Scientist: The target is HsaB, the reductase subunit of an archaeal flavin-dependent monooxygenase: MDCLRDFMRRTPQCVTVVATYVDGVPHGMTVSSFTSVSLEPPLVVVALQRDTRTCQAILQSGRFSVNLLGEGQEAVSDIFAYAEHSRRFSQVGYTVKDGVYPVLDGVVAALFCRTVDIYGVGDHKLIVGEVAGCEIYSDELPLIYLQRRYYGVGAPKS

The starting design is a 68-residue minibinder: GLTDEELVELADEHFSAAMKLVEESNGLSSKQRRAFNSHMRQVKEIGNELEEQDIVEAPDELMAYYRN

Structure prediction before any mutation:
Amino acid sequence: MDCLRDFMRRTPQCVTVVATYVDGVPHGMTVSSFTSVSLEPPLVVVALQRDTRTCQAILQSGRFSVNLLGEGQEAVSDIFAYAEHSRRFSQVGYTVKDGVYPVLDGVVAALFCRTVDIYGVGDHKLIVGEVAGCEIYSDELPLIYLQRRYYGVGAPKS
Amino acid sequence: GLTDEELVELADEHFSAAMKLVEESNGLSSKQRRAFNSHMRQVKEIGNELEEQDIVEAPDELMAYYRN
């Protein structure tokens, strides 16, 4: 297990906030386990720890947004990782698209997903979402998590 | 140098200070955001130091809360 941990620390990770809206209450958490797995149909996967309020809220709603954080949004990432759930959305402006998808202010882009499959994997749920919509808000570079620190994207190498 | 216990306590102090900023505001000002980021950077740096001193558990506790 120590080698896997060391491997993952050397792996640059995207920084997203996965969110949902249930009974008038937004829920969200920072997630780095996000990837696209199909374009036709358009499917993505997120892995969330099963005991979190956000995971439980998504299981209930069947809907979630994926908010891609940009450079300069380190505080947003840490708030949605560490702050008490009831304080997270008081710190970051947001809108609710279609009554079900929280979209955080200032993000690079957002996906609007419908849950289509759920798998229990260890202490996580692997949630497969079909992309019902996608919006790109800026050309700013994304926030990167690497070696337990936040980075921006450096100059292209070629 | 600080002992392992002292390092954990220092990280807890920084974490608490960062969360207090969140509790006391309805949206962080630019100054508060810089303070919050500074505290959270200290939390992460202390976690790295504990790991480099061959201290088995602290880095995962401080680093991997919400990675997956």
């Amino acid at each position: 297990m120590d080698c896997l941990r060391d491997f993952m620390r050397r792996t640059p990770q995207c920084v997203t906030v996965v969110a949902t809206y249930v009974d008038g209450v937004p829920h969200g958490m920072t997630v780095s386990s996000f990837t696209s797995v199909s374009l036709e149909p358009p499917l993505v996967v997120v892995a969330l720890q099963r005991d979190t309020r956000t995971c439980q809220a998504i299981l209930q709603s069947g809907r979630f947004s994926v908010n891609l954080l940009g450079e300069g949004q380190e505080a947003v990432s840490d708030i949605f990782a560490y702050a008490e759930h009831s304080r997270r959305f008081s710190q970051v402006g947001y809108t609710v698209k279609d009554g079900v998808y929280p979209v955080l202010d200032g993000v690079v882009a957002a996906l609007f997903c419908r849950t289509v499959d759920i798998y229990g994997v260890g202490d996580h749920k692997l949630i497969v979402g079909e992309v019902a919509g996608c919006e790109i808000y800026s050309d700013e570079l994304p926030l990167i998590y690497l070696q337990r620190r936040y980075y921006g994207v450096g100059a292209p190498k070629s | 140098g600080l002992t392992d216990e002292e390092l954990v306590e220092l990280a807890d102090e920084h974490f608490s200070a960062a969360m207090k900023l969140v509790e006391e505001s309805n949206g962080l000002s630019s100054k508060q955001r810089r303070a919050f980021n500074s505290h959270m950077r200290q939390v992460k740096e202390i976690g790295n130091e504990l790991e480099e001193q061959d201290i088995v558990e602290a880095p995962d506790e401080l680093m991997a809360y919400y990675r997956n």

Where does it sit?

Colleague: Mainly against the target's helical surface from Ala75 to Gln91, and against target Arg148 in a nearby loop. Binder helices 1 and 2 both meet target Tyr82, and the loop between them reaches target Arg87 and Gln91. Every structure and effect on binding here is computed, not measured.

Scientist: What does the swap P59G do in binder helix 3?

Colleague: That candidate is predicted to bind far worse, with no reliable placement. Binder Pro59 has no stable target contact, so glycine's flexibility may instead unsettle the helix.

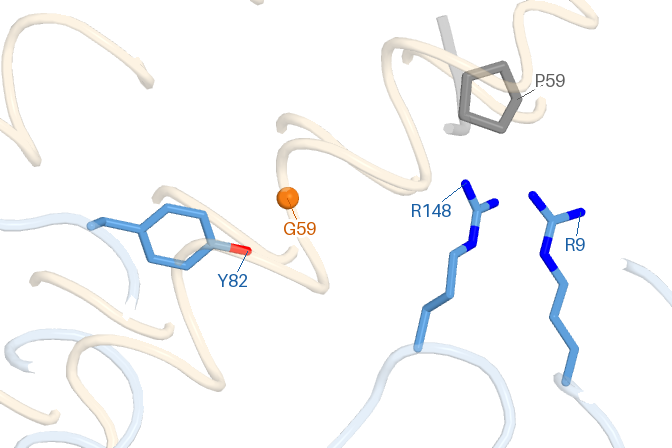
P59G is overlaid on the starting pose, with the old side chain gray, the new residue orange, and target Arg9, Tyr82 and Arg148 blue. Only one of the repeated predictions is pictured each time, with dashes for its possible hydrogen bonds; the description keeps to bonds found in a majority of the models.

Scientist: And L28S+R33M+R67E?

Colleague: It is predicted to bind worse. Binder Leu28 grazes target Ile79 and Gln91, while binder Arg33 and Arg67 rest against target Ala75 and Tyr145, respectively. The new pose is uncertain, and no single swap can be blamed.

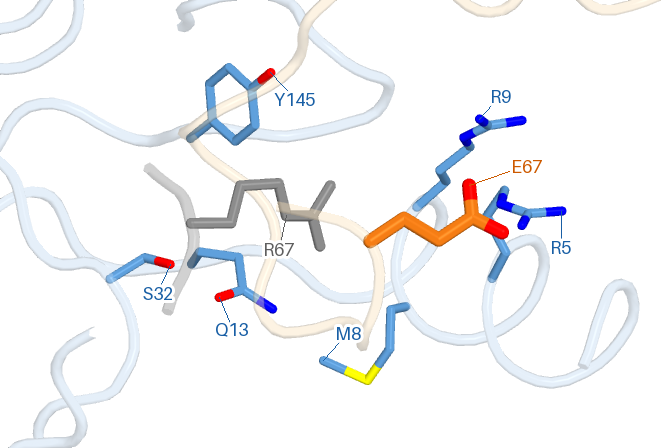
R67E is overlaid on the starting pose near target Arg5, Arg9 and Tyr145.

Scientist: What about N26E+K44R+P59A?

Colleague: Predicted binding is far worse. Binder Lys44 in helix 2 originally forms a salt bridge with target Asp78, while the other two positions contribute little contact. Without a credible new pose, their effects remain unclear.

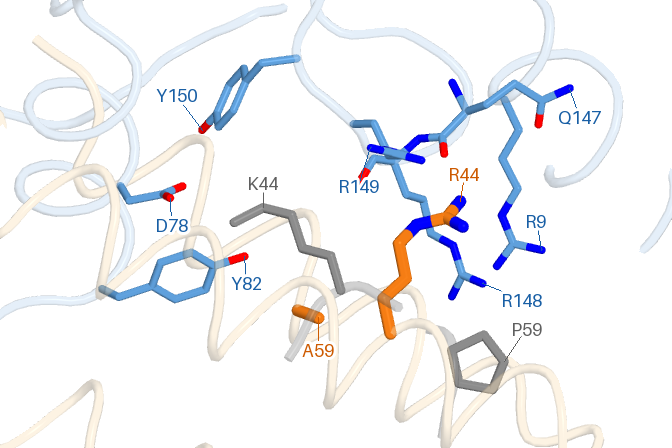
K44R and P59A are superimposed on the starting pose near target Asp78, Tyr82 and Arg148.

Scientist: E57K, in helix 3?

Colleague: This one is predicted to bind better and becomes the template, the design that subsequent swaps build on. Neither side chain touches the target steadily. The pose shifts and binder Gly47 loses its backbone hydrogen bond to target Arg148, so the contacts don't explain the gain.

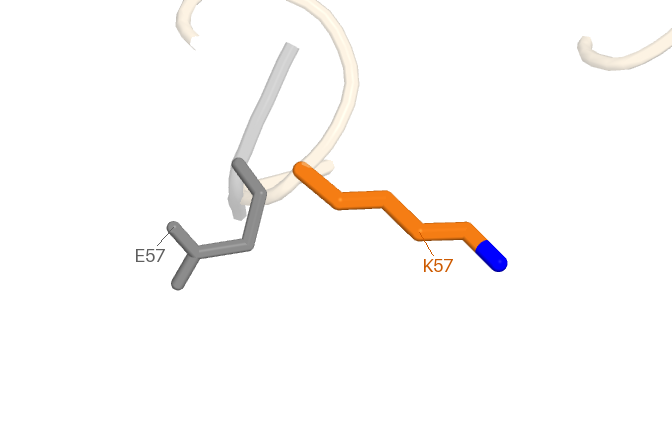
E57K is shown with no target residue close enough to draw.

Scientist: How does P59G fare on this template?

Colleague: It is predicted to bind far worse. Binder Pro59 only brushes target Arg148, yet the candidate has no dependable pose, again suggesting an effect on the binder's shape.

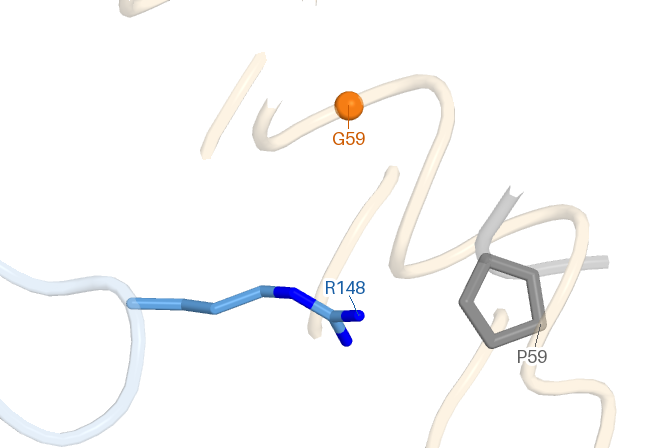
P59G is overlaid on the template's pose beside target Arg148.

Scientist: And N26D+P59G?

Colleague: Again, predicted binding is far worse. Binder Asn26, in the first loop, hydrogen-bonds to target Arg87. Aspartate could pair with that arginine, but it doesn't restore a clear pose here.

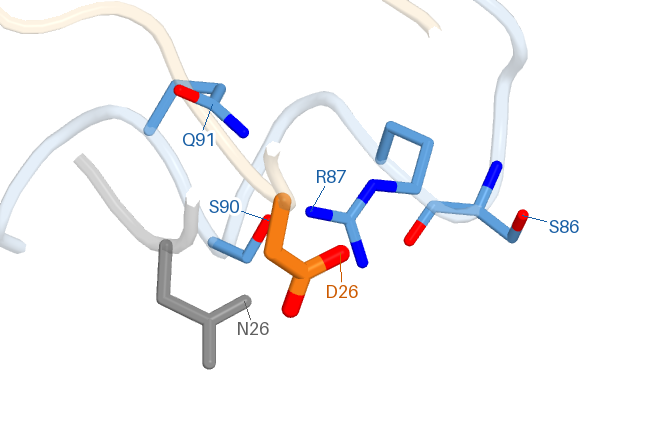
N26D is overlaid on the template's pose near target Arg87 and Gln91.

Scientist: What about N26D+E52A?

Colleague: It is predicted to bind about as well, so the template stays. The pose shifts, and binder Asp26 turns the hydrogen bond with target Arg87 into a salt bridge. Binder position 52, in helix 2, has no lasting contact either way. An exposed charge pair may gain little because water competes for it.

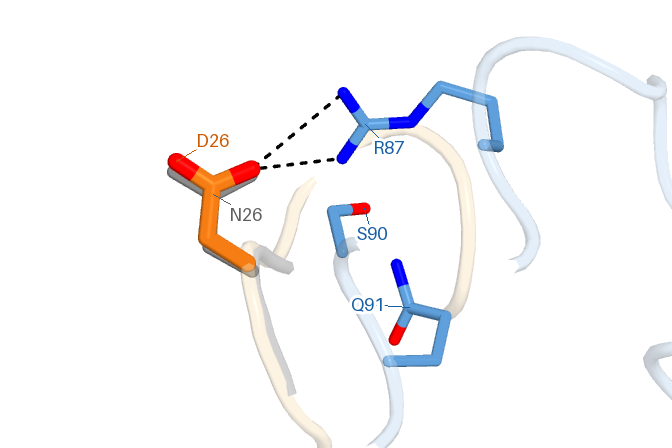
N26D is shown with target Arg87, Ser90 and Gln91.

Scientist: E23D+M40W, in helices 1 and 2?

Colleague: The candidate is predicted to bind far worse and cannot be placed reliably. Binder Glu23 only skims target Arg87, but binder Met40 lies against target Asp78 and Tyr82. Tryptophan may be too bulky there, though aspartate could also weaken helix 1.

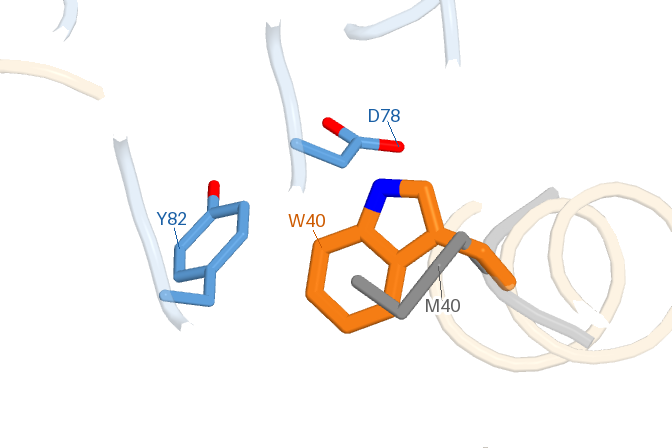
M40W is superimposed on the template's pose beside target Asp78 and Tyr82.

Scientist: What does G27Q do in the first loop?

Colleague: It makes predicted binding far worse. The backbone of binder Gly27 hydrogen-bonds to target Ser90 and Gln91, whereas glutamine leaves the pose unresolved. This turn probably needs glycine's small size or unusual backbone angles.

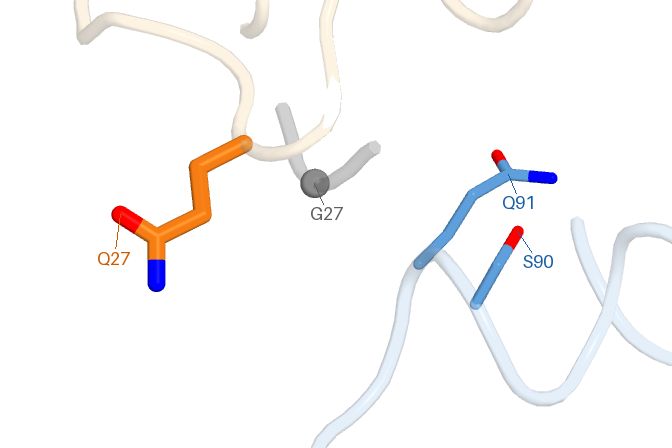
G27Q is shown with target Ser90 and Gln91.

Scientist: And N26D+G47A+P59G?

Colleague: Predicted binding is essentially unchanged, and the template stays. Binder Asp26 pairs with target Arg87. Binder Gly59 loses proline's light touch on target Arg148, but binder Ala47 now rests against that arginine. Only G47A separates this from N26D+P59G, so alanine appears to compensate, perhaps through that contact or by stiffening helix 2.

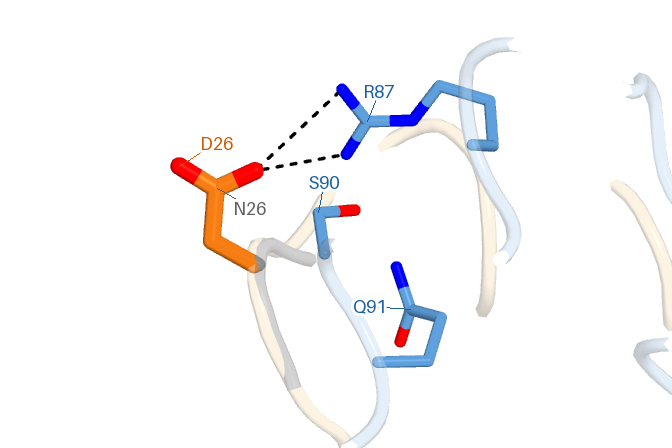
N26D appears beside target Arg87, Ser90 and Gln91.

Scientist: N48D+E51D, further along helix 2?

Colleague: That pair is predicted to bind far worse, with no settled pose. Binder Asn48 hydrogen-bonds to target Arg148 and the backbone of target Gln147, while binder Glu51 forms salt bridges with target Arg9 and Arg148. Aspartate lacks asparagine's hydrogen-bond donor and glutamate's reach, and either loss could matter.

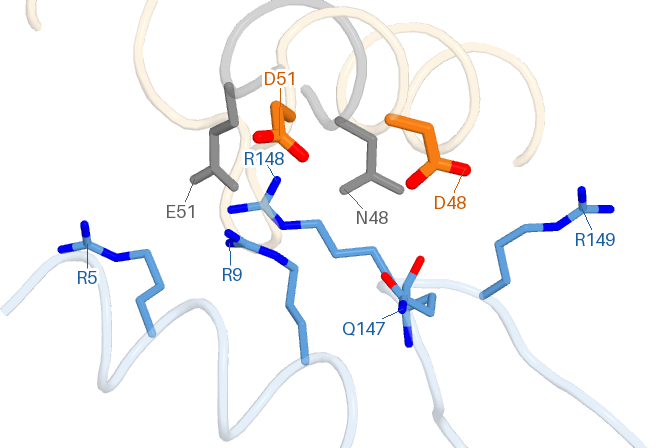
N48D and E51D are overlaid on the template's pose near target Arg9, Gln147 and Arg148.

Scientist: What about K44R+G47A?

Colleague: It is predicted to bind better and becomes the template. Binder Arg44 keeps lysine's salt bridge to target Asp78 and its contact with target Arg148, adds a hydrogen bond to that arginine's backbone, and lies against target Tyr150 instead of Tyr145. Arginine's broad charged group plausibly serves several partners at once. Binder Ala47 just grazes target Arg148, so the credit is hard to divide. Elsewhere, binder Tyr66 and Arg67 now meet target Tyr82, and binder Asn68 makes a backbone hydrogen bond with target Ala81.

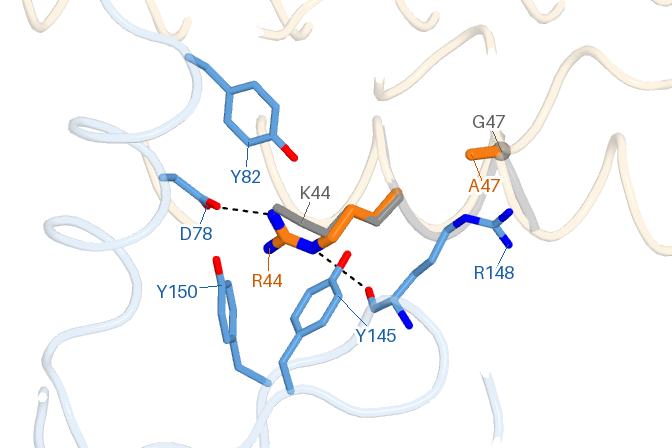
K44R and G47A are shown with target Asp78, Arg148 and Tyr150.

Scientist: F36H+M40R, both in helix 2?

Colleague: Binding is predicted to be far worse, and the placement is uncertain. Binder Phe36 covers target Ala75, Asp78 and Ile79, beside binder Met40 on target Tyr82. More polar side chains probably suit this largely hydrophobic patch poorly.

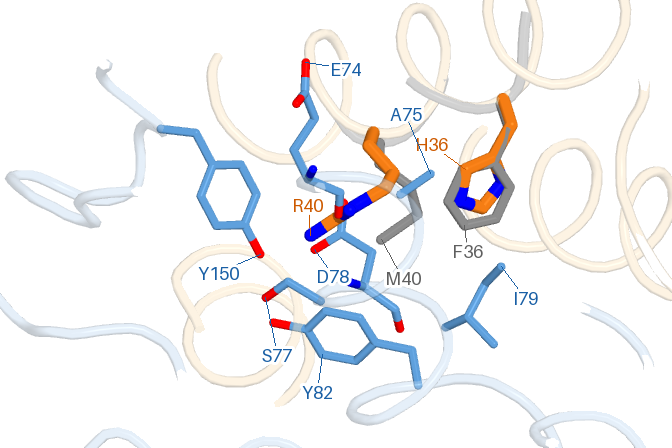
F36H and M40R are overlaid on the template's pose near target Asp78, Ile79 and Tyr82.

Scientist: And R44E?

Colleague: It is predicted to bind far worse, with no convincing pose. Glutamate replaces the positive partner of target Asp78 with a negative one, likely turning attraction into repulsion.

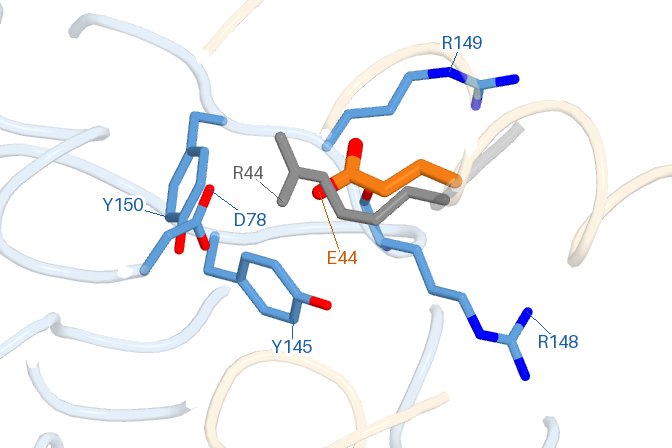
R44E is superimposed on the template's pose near target Asp78, Arg148 and Tyr150.

Scientist: How about M40E+N48L+E51L?

Colleague: Predicted binding is far worse, and no clear pose emerges. Leucines cannot reproduce the polar bonds to target Arg9, Gln147 and Arg148, and binder Glu40 would put a negative charge beside target Asp78. Any of these could contribute.

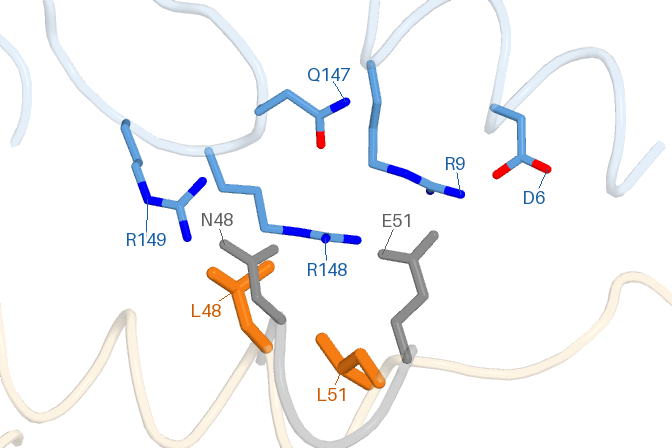
N48L and E51L are overlaid on the template's pose near target Arg9, Gln147 and Arg148.

Scientist: R44K+K57E+P59G?

Colleague: This candidate is predicted to bind far worse and has no trustworthy placement. It undoes two retained swaps, giving up the arginine that bonds to the backbone of target Arg148, and adds a glycine that was harmful alone. Their shares can't be separated.

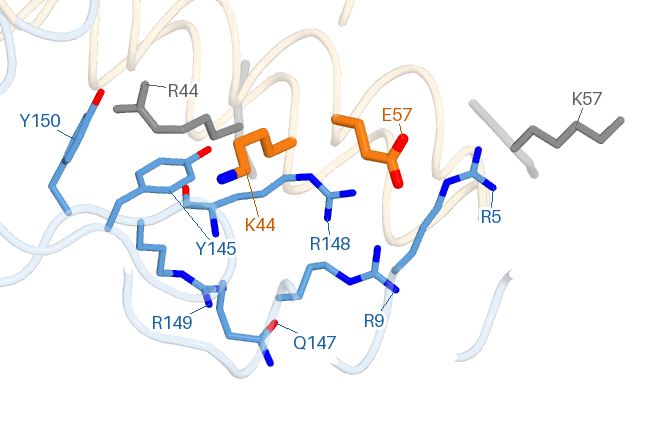
R44K and K57E are overlaid on the template's pose near target Arg5, Arg148 and Tyr150.

Scientist: What of F36Y+P59E?

Colleague: It too is predicted to bind far worse, with an unresolved pose. Tyrosine's hydroxyl may fit badly where phenylalanine meets target Ala75, Asp78 and Ile79, but replacing the proline near target Arg148 could also be responsible.

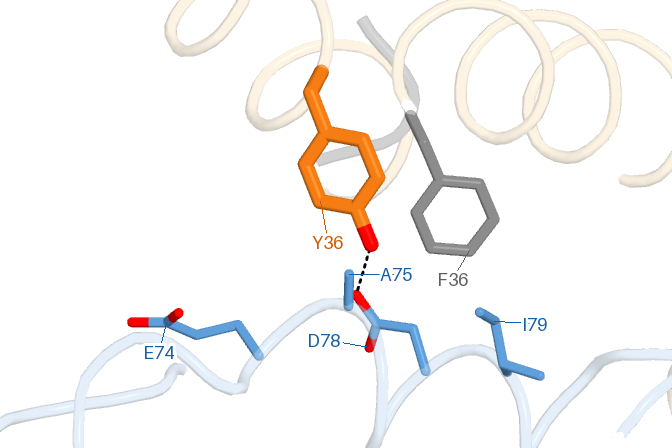
F36Y is shown with target Ala75, Asp78 and Ile79.

Scientist: And N26D+I55G+P59G?

Colleague: It is predicted to bind far better and becomes the template. Binder Asp26 trades a hydrogen bond for a salt bridge with target Arg87. Binder position 55, in the loop before helix 3, still has no steady contact, and binder Gly59 brushes target Arg148 as proline did. Elsewhere, binder Asn48 gains a hydrogen bond to target Arg9, and binder Val56 settles against target Arg5 and Arg9. The two glycines may let helix 3 seat differently, though no swap is isolated here.

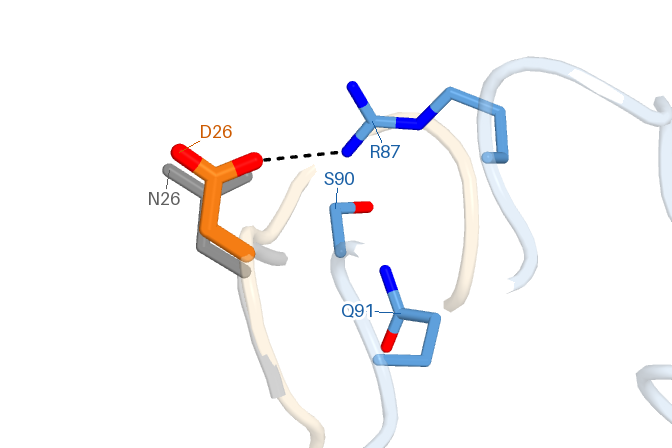
N26D is drawn with target Arg87, Ser90 and Gln91.

Scientist: What about M40E+E51R?

Colleague: Predicted binding is far worse, with no reliable pose. Binder Arg51 would face target Arg9 and Arg148, glutamate's former salt-bridge partners, while binder Glu40 would sit by target Asp78. Both may cause repulsion.

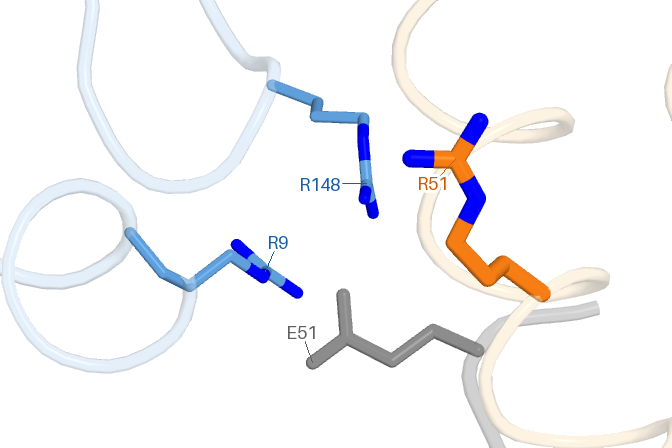
E51R is overlaid on the template's pose beside target Arg9 and Arg148.

Scientist: Which design comes out best overall?

Colleague: The one carrying N26D+K44R+G47A+I55G+E57K+P59G, with a confidently modelled interface and far better predicted binding than the start: GLTDEELVELADEHFSAAMKLVEESDGLSSKQRRAFNSHMRQVREIANELEEQDGVKAGDELMAYYRN

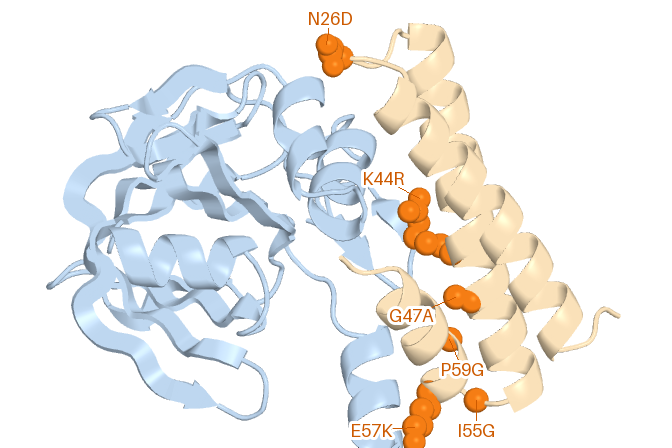
The whole final complex shows the target pale blue, the binder pale orange, and side chains that differ from the start as orange spheres.

Scientist: So what does this target want from a binder?

Colleague: The predictions favor a hydrophobic center, with binder Phe15, Met19, Phe36 and Met40 covering the patch around target Ala75, Ile79 and Tyr82, and binder Met63 and Tyr66 joining them on that tyrosine. Around it they favor matched polar partners: binder Arg44 for target Asp78, and binder Asn48 and Glu51 for target Arg9 and Arg148. Binder Asp26 suits target Arg87, though it shows no clear benefit of its own.

They also favor small residues at binder Gly27 and Ala47, and lysine over glutamate at binder position 57. Binder Gly59 depends on context, faring acceptably only alongside binder Asp26, Ala47 and Lys57. They argue against reversing the charge at binder positions 44 or 51, putting polar or bulkier groups in the center, and disturbing the polar pair at binder positions 48 and 51, although most of those warnings rest on combined swaps.